How does an antibody grip a surface made largely of loops, where aromatic rings and prolines lie beside exposed backbone and scattered charges? Rings offer nonpolar contact, but any polar group buried alongside them needs a partner to replace the water it loses. That was the problem posed by this site on a nucleotidyltransferase domain-containing protein from Alphaproteobacteria.

Target sequence: MTNGLSEQHSNAIKYWAKQHSIIRKVILFGSRARGTHSANSDFDLAIQVFPASPHHYAQMAYMDWHDRRVEDLEAALNHRVQLEWFAPGAGLAIERSIKSEGVTVFFRQYFEDEAG

Starting antibody Fv: VH: DVQLQESGPSLVKPSQTLSLTCSVTGDSIEDMQFSWIRKFPGNRLEYMGYVFDPRHKGYNPSLKSRISITRDTSKNQYYLDLNSVTTEDTATYYCANMDTNYWGQGTLVTVSA VL: DIVLTQSPATLSVTPGNSVSLSCRASQSVGNYVHWYQQKSHESPRLLIKYASTLNSGIPSRFSGSGSGTDFTLSINSVETEDFGMYFCQQVTRSGVTFGGGTKLEIK

Predicted complex (target, then binder):
């Protein structure tokens, strides 16, 4: 955990992310990830989502889901939250920040059929 | 740089299953979504479907009963299986990631008796 | 299924002139339309995403406009490298479909 992400904040983000099956990864970036934040600094969170039928593209699935979701997390963290969609190689401005300073807070992964 | 390369048979007989492989180099496919698109004679394009992981796949309804798109992250490959082909399935088949605009060069598959 | 109708089927132009290519959807698709270029023996190349956003690395002479059911790809001052096929694509809850294409050829 970084200086910008207490155990309490981390658990709040994980709990929030678990409630939304579309979320694959949540990555902290920005000043809190770098440790240059102030007490009132926003949480900058990059969200990778699963693609979902009927939305064959992950970005479109994110856009349909995103509306008004941040308010619950802001209440849980008692801070402003900036959510950004993320996919590797999509050419997004935040990609450099994620690569150099990103801290994965939540990760949901499905494997091929596991035979017992 | 991510690169995609289609491989598989160039000739398939009617009623058989067309099976193609897309090999991906330059990065892991684990976090990426991949699609199959085909181009018919006469330049018509058809989106066939996508795969991300075992629980996140989507297929063109016109193909739904005949198509399977799967992946193997350990080989960094993903696959197309199209069952019960007819001559109408003759096309150039492309693997692609449309979020990043990476496309393979395409492979022509002819369905003929 | 949402049908995308592209017109004209073939467009002949002298290099240096400007052109517009039309894509009409059978029902509203919002702004979820993309434009691709495909030259002979090449893979499709994404030009415009979400109706009007120029893809990275695409020359500024390309632009897109429209929403709902009517979409336009414009090419200012066509260059010889621009000849080839152009396709629109929609991505909605109904699925993914392509238009029939417009062939841009030298006059």
């Amino acid at each position: 955990m970084t200086n910008g992400l207490s155990e309490q904040h981390s658990n709040a983000i994980k709990y929030w992310a678990k409630q939304h099956s579309i979320i694959r990864k949540v990555i902290l970036f920005g000043s809190r990830a770098r440790g240059t934040h102030s007490a009132n600094s926003d949480f900058d969170l990059a969200i990778q989502v699963f693609p979902a039928s009927p939305h064959h593209y992950a970005q479109m699935a994110y856009m349909d889901w995103h509306d008004r979701r941040v308010e619950d997390l802001e209440a849980a963290l008692n801070h402003r939250v900036q959510l950004e969609w993320f996919a590797p190689g999509a050419g997004l401005a935040i990609e450099r920040s994620i690569k150099s300073e990103g801290v994965t807070v939540f990760f949901r992964q499905y494997f091929e059929d596991e035979a017992g | 740089d991510v690169q995609l390369q289609e491989s598989g048979p160039s000739l398939v007989k009617p009623s058989q299953t067309l099976s193609l492989t897309c090999s991906v180099t330059g990065d892991s496919i684990e976090d990426m979504q991949f699609s199959w698109i085909r181009k018919f004679p006469g330049n018509r394009l058809e989106y066939m479907g996508y795969v991300f992981d075992p629980r996140h796949k989507g297929y063109n309804p016109s193909l739904k009963s005949r198509i399977s798109i799967t992946r193997d992250t350990s080989k960094n490959q993903y696959y197309l299986d199209l069952n019960s082909v007819t001559t109408e399935d003759t096309a150039t088949y492309y693997c692609a990631n449309m979020d990043t605009n990476y496309w393979g060069q395409g492979t022509l598959v002819t369905v003929s008796a | 299924d949402i049908v995308l109708t592209q017109s004209p089927a073939t467009l002949s132009v002298t290099p240096g002139n400007s052109v517009s290519l039309s894509c009409r959807a059978s029902q509203s698709v919002g702004n979820y339309v993309h434009w691709y270029q495909q030259k002979s023996h090449e893979s499709p190349r994404l030009l415009i995403k979400y109706a009007s956003t120029l893809n990275s690395g695409i020359p500024s002479r390309f632009s897109g406009s429209g929403s709902g059911t009517d979409f336009t790809l414009s090419i200012n001052s066509v260059e010889t490298e621009d000849f080839g096929m152009y396709f629109c694509q929609q991505v909605t809850r109904s699925g993914v479909t392509f238009g029939g294409g417009t062939k841009l050829e030298i006059k």

All structures were computed, and each effect came from comparing predicted interfaces, so nothing here was measured. Numbering runs sequentially along each chain rather than following an antibody scheme. Binder residues carry HC or LC for the heavy or light chain, and residues without a prefix belong to the target.

In the starting model, both chains surrounded the target's P51 to Y57 loop. The HC also reached R24, K25 and the stretch around Y110, while the LC met the helix bearing Q59 and M60. Each mutant was built on the running best and compared with it.

Once LC R93G was introduced in CDR-L3, the binder became, by prediction, neither tighter nor weaker. The arginine had rested against P54 and H55 and formed a salt bridge with D64, whereas glycine only grazed P54. LC Y32 picked up a hydrogen bond to D64 and LC Y50 met M60, which may have compensated. The starting design remained the running best.

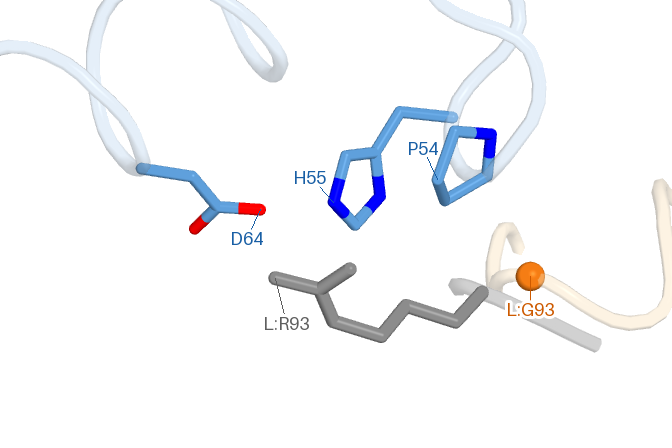
LC R93G near target P54, H55 and D64, with the old side chain gray, the new one orange and target residues blue. These views use one predicted model apiece and draw its polar contacts as dashes; the text goes by what most predictions agree on, which may be fewer bonds.

The HC T100E and LC Y50F/V91L variant was predicted to bind the target far worse. In CDR-H3, HC T100 had touched G89. In CDR-L2, LC Y50 had hydrogen-bonded to Q59, and in CDR-L3, LC V91 had nestled against Y57 and M60. The mutant could not be placed reliably on the target, so the added charge, the missing hydroxyl and the extra bulk could not be judged separately.

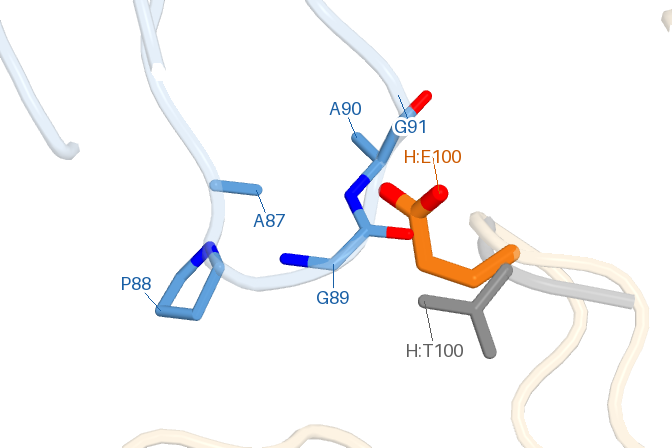
HC T100E laid onto the earlier design's pose, beside target A87 to G91.

The modelled interface after HC P54L, in CDR-H2, was plausibly as stable as before. Leucine kept proline's contact with E112 and also reached A115. That extra nonpolar touch apparently added little, and the mutation was not kept.

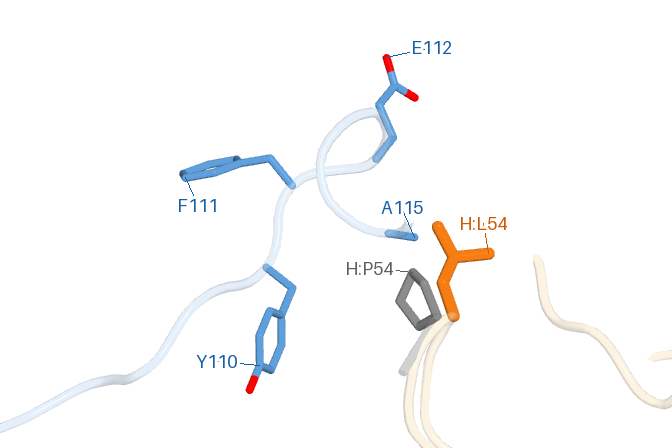
HC P54L with target Y110, F111, E112 and A115.

With LC R93N in place, predicted binding became neither tighter nor weaker. Asparagine gave up the arginine's contacts with P54, H55 and D64 and settled against H56, making hydrogen bonds that included a backbone one. Since glycine had also been tolerated, the salt bridge looked dispensable, as ion pairs often are when water competes for both partners. The running best was unchanged.

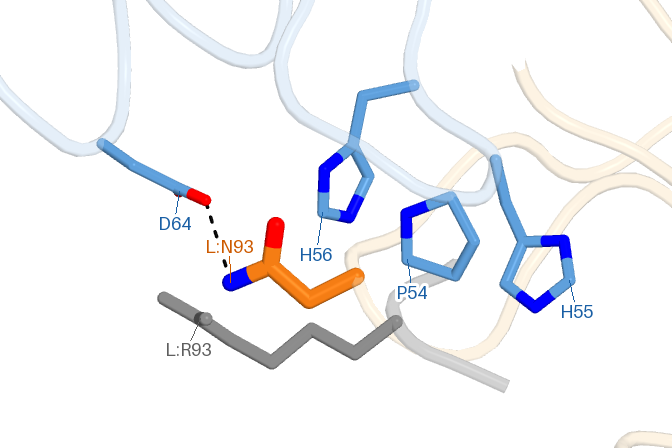
LC R93N with target P54, H55, H56 and D64.

The HC D31F/Y50N/R55Y variant was expected to bind the target worse. In CDR-H1, HC D31 had paired with the positive R24 and K25 and made a backbone hydrogen bond to Q48, while phenylalanine merely lay against R24 and F107. In CDR-H2, HC N50 traded ring contacts with P51 and H56 for a hydrogen bond to the P54 backbone, and HC Y55 lost the arginine's hold on Y110. HC Q33 and HC H56 also left P51. Lost charge pairing and a looser fit around P51 were both possible causes.

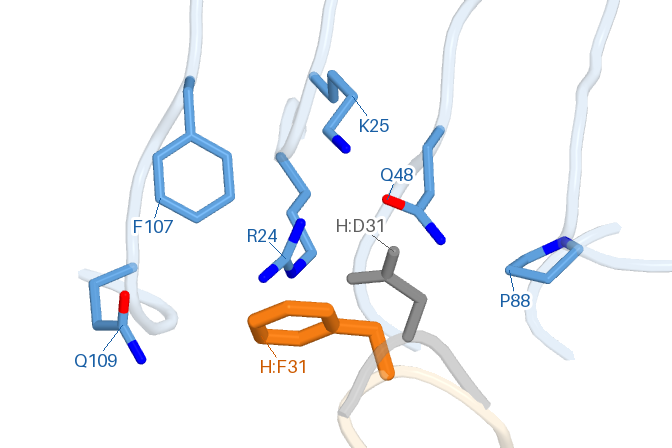
HC D31F with target R24, K25, Q48, P88, F107 and Q109.

After HC T100N, the computed interface was plausibly about as stable as before. Threonine's contact with G89 gave way to a hydrogen bond from asparagine to Y57. This looked like an even exchange between small polar side chains, and the threonine stayed.

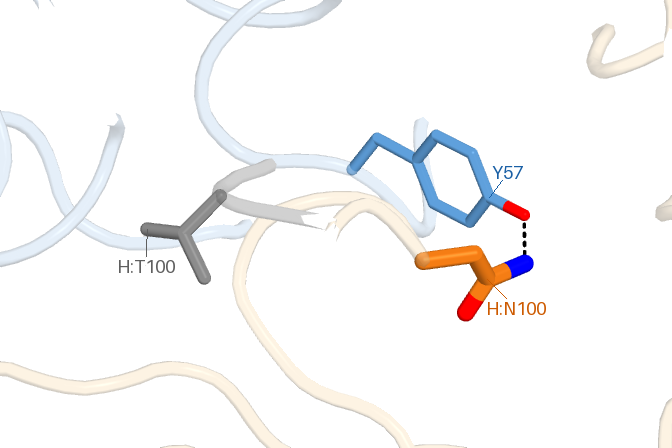
HC T100N and target Y57, with the old binder laid onto the new pose.

Once HC D53F was introduced in CDR-H2, the binder became a weaker one in the prediction. Aspartate had sat against Y110, but the ring lay against R24 and F50 instead. HC R55 lost Y110 too, LC Y50 lost its hydrogen bond to Q59, and HC D27 came close to the like-charged E95. Despite some new contacts around Q59 and M63, the bulky ring seemed to unsettle more than it secured.

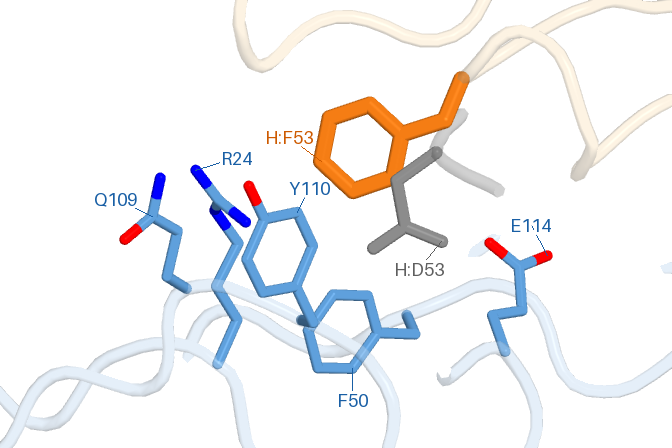
HC D53F with target R24, F50, Q109, Y110 and E114.

The HC D99E variant, altered in CDR-H3, was predicted to bind the target better. Aspartate had only brushed Y57 and A58. Glutamate, longer by one methylene, lay against both and hydrogen-bonded to the backbone of A58 and Q59. Backbone NH groups at the start of a helix often lack partners and welcome a carboxylate, so the added reach probably explained the gain. This mutant became the running best.

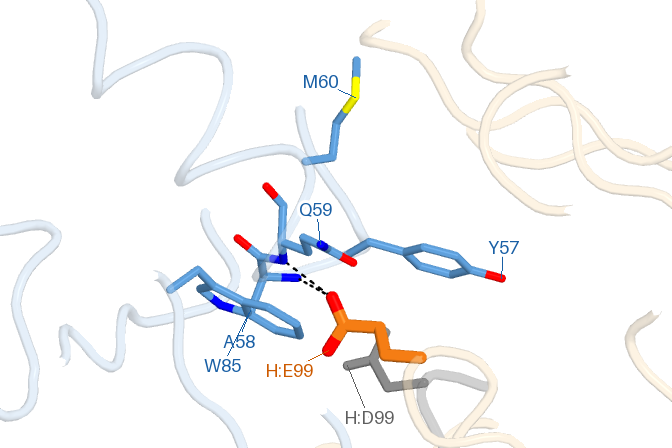
HC D99E with target Y57, A58, Q59, M60 and W85.

The modelled interface after HC H56V, in CDR-H2, was plausibly less stable. Histidine had touched F50, P51 and Y110, while valine kept only P51 and found F111. HC P54 also lost E112, as did the framework residue HC R71, which had formed a salt bridge with it. A short, branched side chain seemed a poor substitute for a flat ring among these aromatics.

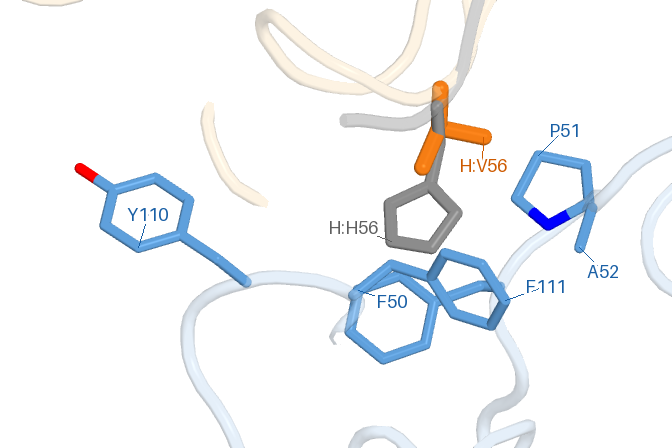
HC H56V with target F50, P51, A52, Y110 and F111.

Once HC P54R/R55L/E99Q was introduced, the binder was predicted to be neither tighter nor weaker. HC R54 extended proline's E112 contact to F111 and D113, with a hydrogen bond between its backbone and that of F111. HC L55 touched F111 where arginine had touched Y110. HC Q99 kept Y57 but lacked glutamate's hydrogen bonds, while HC E30 lost Q109 and HC H56 lost Y110. Gains may have masked losses, so this did not establish glutamine as glutamate's equal. None of these mutations was kept.

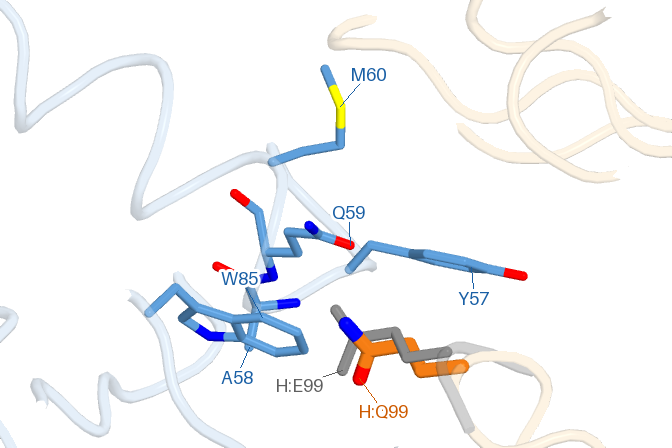
HC E99Q with target Y57, A58, Q59, M60 and W85.

The HC M32R/M98L variant was expected to bind the target better. In CDR-H1, methionine had made no lasting contact, whereas arginine reached P88, whose ring suits the nonpolar stem of a long side chain. In CDR-H3, leucine preserved methionine's contact with Y57, and elsewhere HC R71 settled against E112. The P88 contact was an appealing explanation, but neither mutation was tested alone. Both entered the running best.

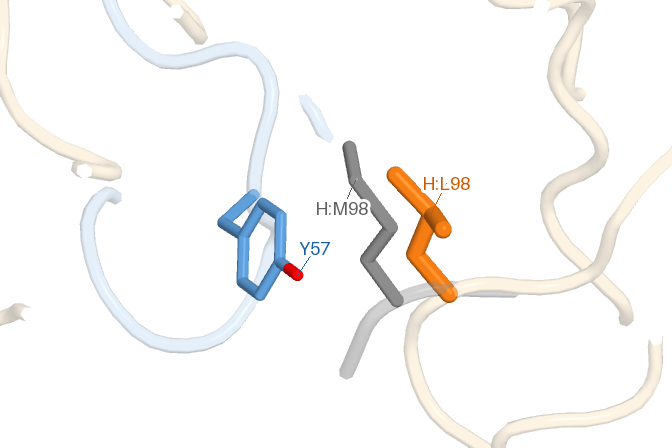
HC M98L beside target Y57.

After LC Y50S/T92E/V96I, the computed interface was plausibly more stable. Serine gave up the tyrosine's hydrogen bond to Q59. In CDR-L3, LC E92 replaced threonine's glancing contacts with a backbone hydrogen bond to H55 and a contact with M60, and LC I96 touched both H56 and Y57 where valine had by then touched only Y57. LC S94 took over P54 from LC R93, while HC L98 left Y57 and HC R71 eased away from E112. A closer fit of CDR-L3 may have outweighed the losses, and all three mutations were carried forward.

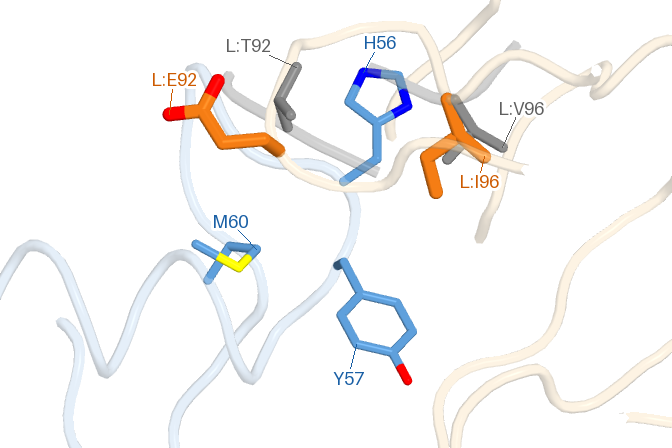
LC V96I and LC T92E with target H56, Y57 and M60.

Once LC Y32F was introduced in CDR-L1, the binder became far weaker by prediction. Tyrosine had leaned on M60, but phenylalanine found no stable partner, the pose shifted, and LC E92 lost its hydrogen bond to H55. Only a hydroxyl had been removed, and it had no evident bond to the target in the running best, so the contacts did not explain the size of the effect.

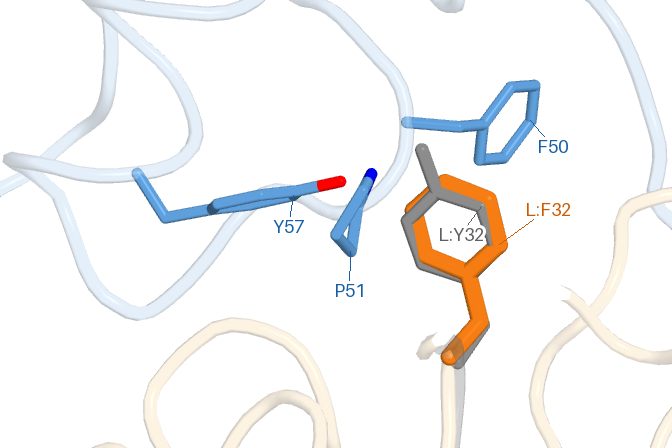
LC Y32F with target F50, P51 and Y57, the old binder laid onto the new pose.

The HC Y50T/G58N variant, with both changes in CDR-H2, was predicted to bind the target far worse. HC Y50 had covered P51 and H56, and HC G58 had lain just within reach of H56. No trustworthy pose emerged. Losing the ring was a reasonable suspect, since HC Y50N had also been part of a weaker prediction, but a side chain in glycine's place might equally have crowded the loop.

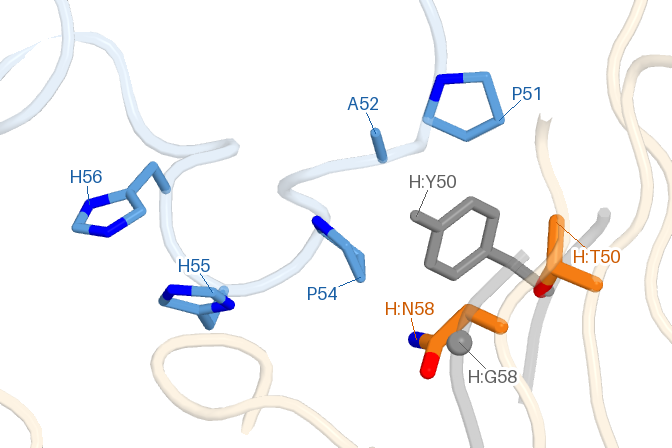
HC Y50T and HC G58N with target P51, A52, P54, H55 and H56.

The modelled interface after HC D53G and LC H34R/G95R was plausibly far less stable. HC G53 kept only a trace of aspartate's contact with Y110, and HC R55 and HC H56 both lost that ring, though HC R71 gained a hydrogen bond to it. In CDR-L1, LC R34 turned a faint contact with Y57 into a close, hydrogen-bonded one. In CDR-L3, LC R95 found no partner where glycine had skimmed H56. The looser hold on Y110 echoed HC D53F, although two new positive charges could also have been costly.

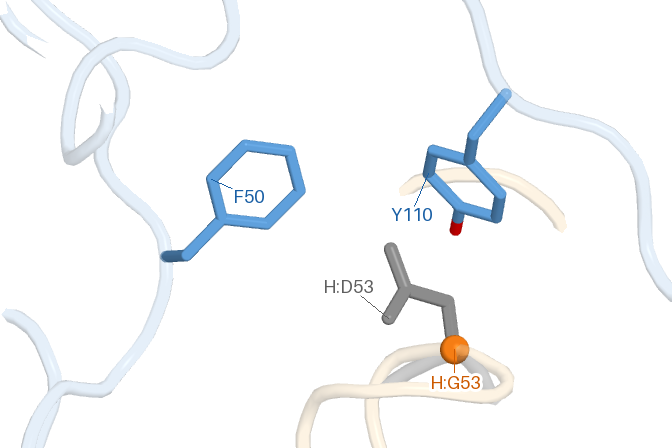
HC D53G with target F50 and Y110.

With HC R32M and LC I96V introduced together, predicted binding became weaker. These reversions removed the arginine's contact with P88 and the isoleucine's with H56. Contacts regained by HC H56 with P51, HC R71 with E112 and HC L98 with Y57 did not make up the difference. At least one of HC R32 and LC I96 therefore appeared to matter, and both stayed.

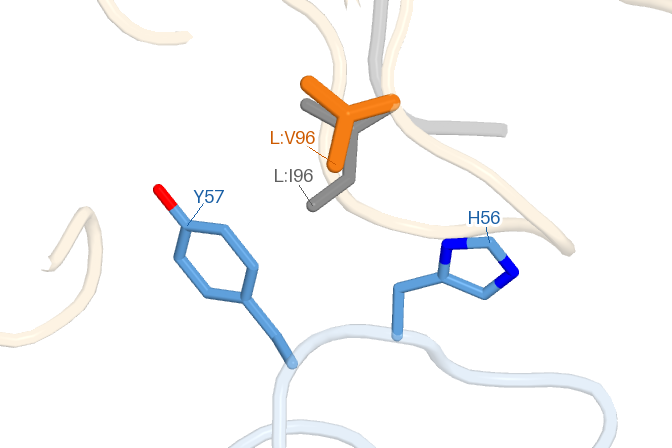
LC I96V with target H56 and Y57.

The HC F52V/D53E/G58S variant was expected to bind the target far worse. Within CDR-H2, HC F52 had spanned R24, F50 and P51, HC D53 had met Y110, and HC G58 had skirted H56. The mutant had no dependable placement on the target. Valine could hardly cover the same area as a ring, but the longer acid and the lost glycine were also possible causes.

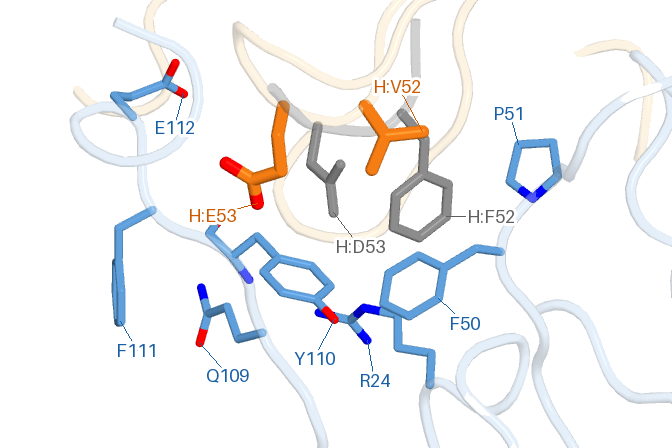
HC F52V and HC D53E laid onto the earlier design's pose, with target R24, F50, P51 and Q109 to E112.

The best design overall carried HC M32R/M98L/D99E and LC Y50S/T92E/V96I. It was predicted to bind far better than the starting design, with moderate confidence in the modelled interface.

Final antibody Fv: VH: DVQLQESGPSLVKPSQTLSLTCSVTGDSIEDRQFSWIRKFPGNRLEYMGYVFDPRHKGYNPSLKSRISITRDTSKNQYYLDLNSVTTEDTATYYCANLETNYWGQGTLVTVSA VL: DIVLTQSPATLSVTPGNSVSLSCRASQSVGNYVHWYQQKSHESPRLLIKSASTLNSGIPSRFSGSGSGTDFTLSINSVETEDFGMYFCQQVERSGITFGGGTKLEIK

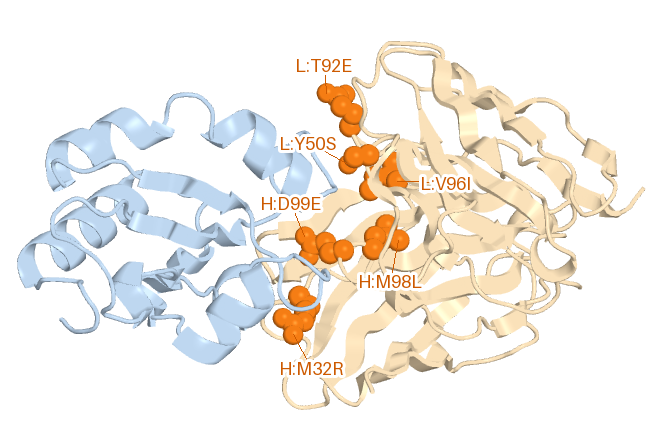
The whole final complex, with the target pale blue, the binder pale orange and side chains that differ from the start shown as orange spheres.

The predictions favored a binder that enclosed the target's F50 to Y57 stretch with rings and well-fitted nonpolar groups. HC Y50, HC F52 and HC H56 supplied the rings, LC V91 and LC I96 met Y57, and tyrosine at LC 32 lay against M60. Around this core, they favored aspartate at HC 31 facing K25 and at HC 53 beside Y110, although only the latter was changed on its own.

Extra reach was favored at selected positions. Glutamate at HC 99 was the only gain traced to a single mutation, though in the final model it touched A87 rather than the start of the helix, leaving its mechanism uncertain. Arginine at HC 32 and isoleucine at LC 96 were supported jointly, and glutamate at LC 92 only as part of a group. LC 93, HC 54 and HC 100 tolerated the single substitutions tried.

The changes to avoid, by these predictions, were phenylalanine at LC 32 or HC 53 and valine at HC 56. On the weaker evidence of combined mutations, it also seemed best not to shrink HC Y50 or HC F52, replace HC G58, remove the charge at HC 31, or add arginines at LC 34 and LC 95.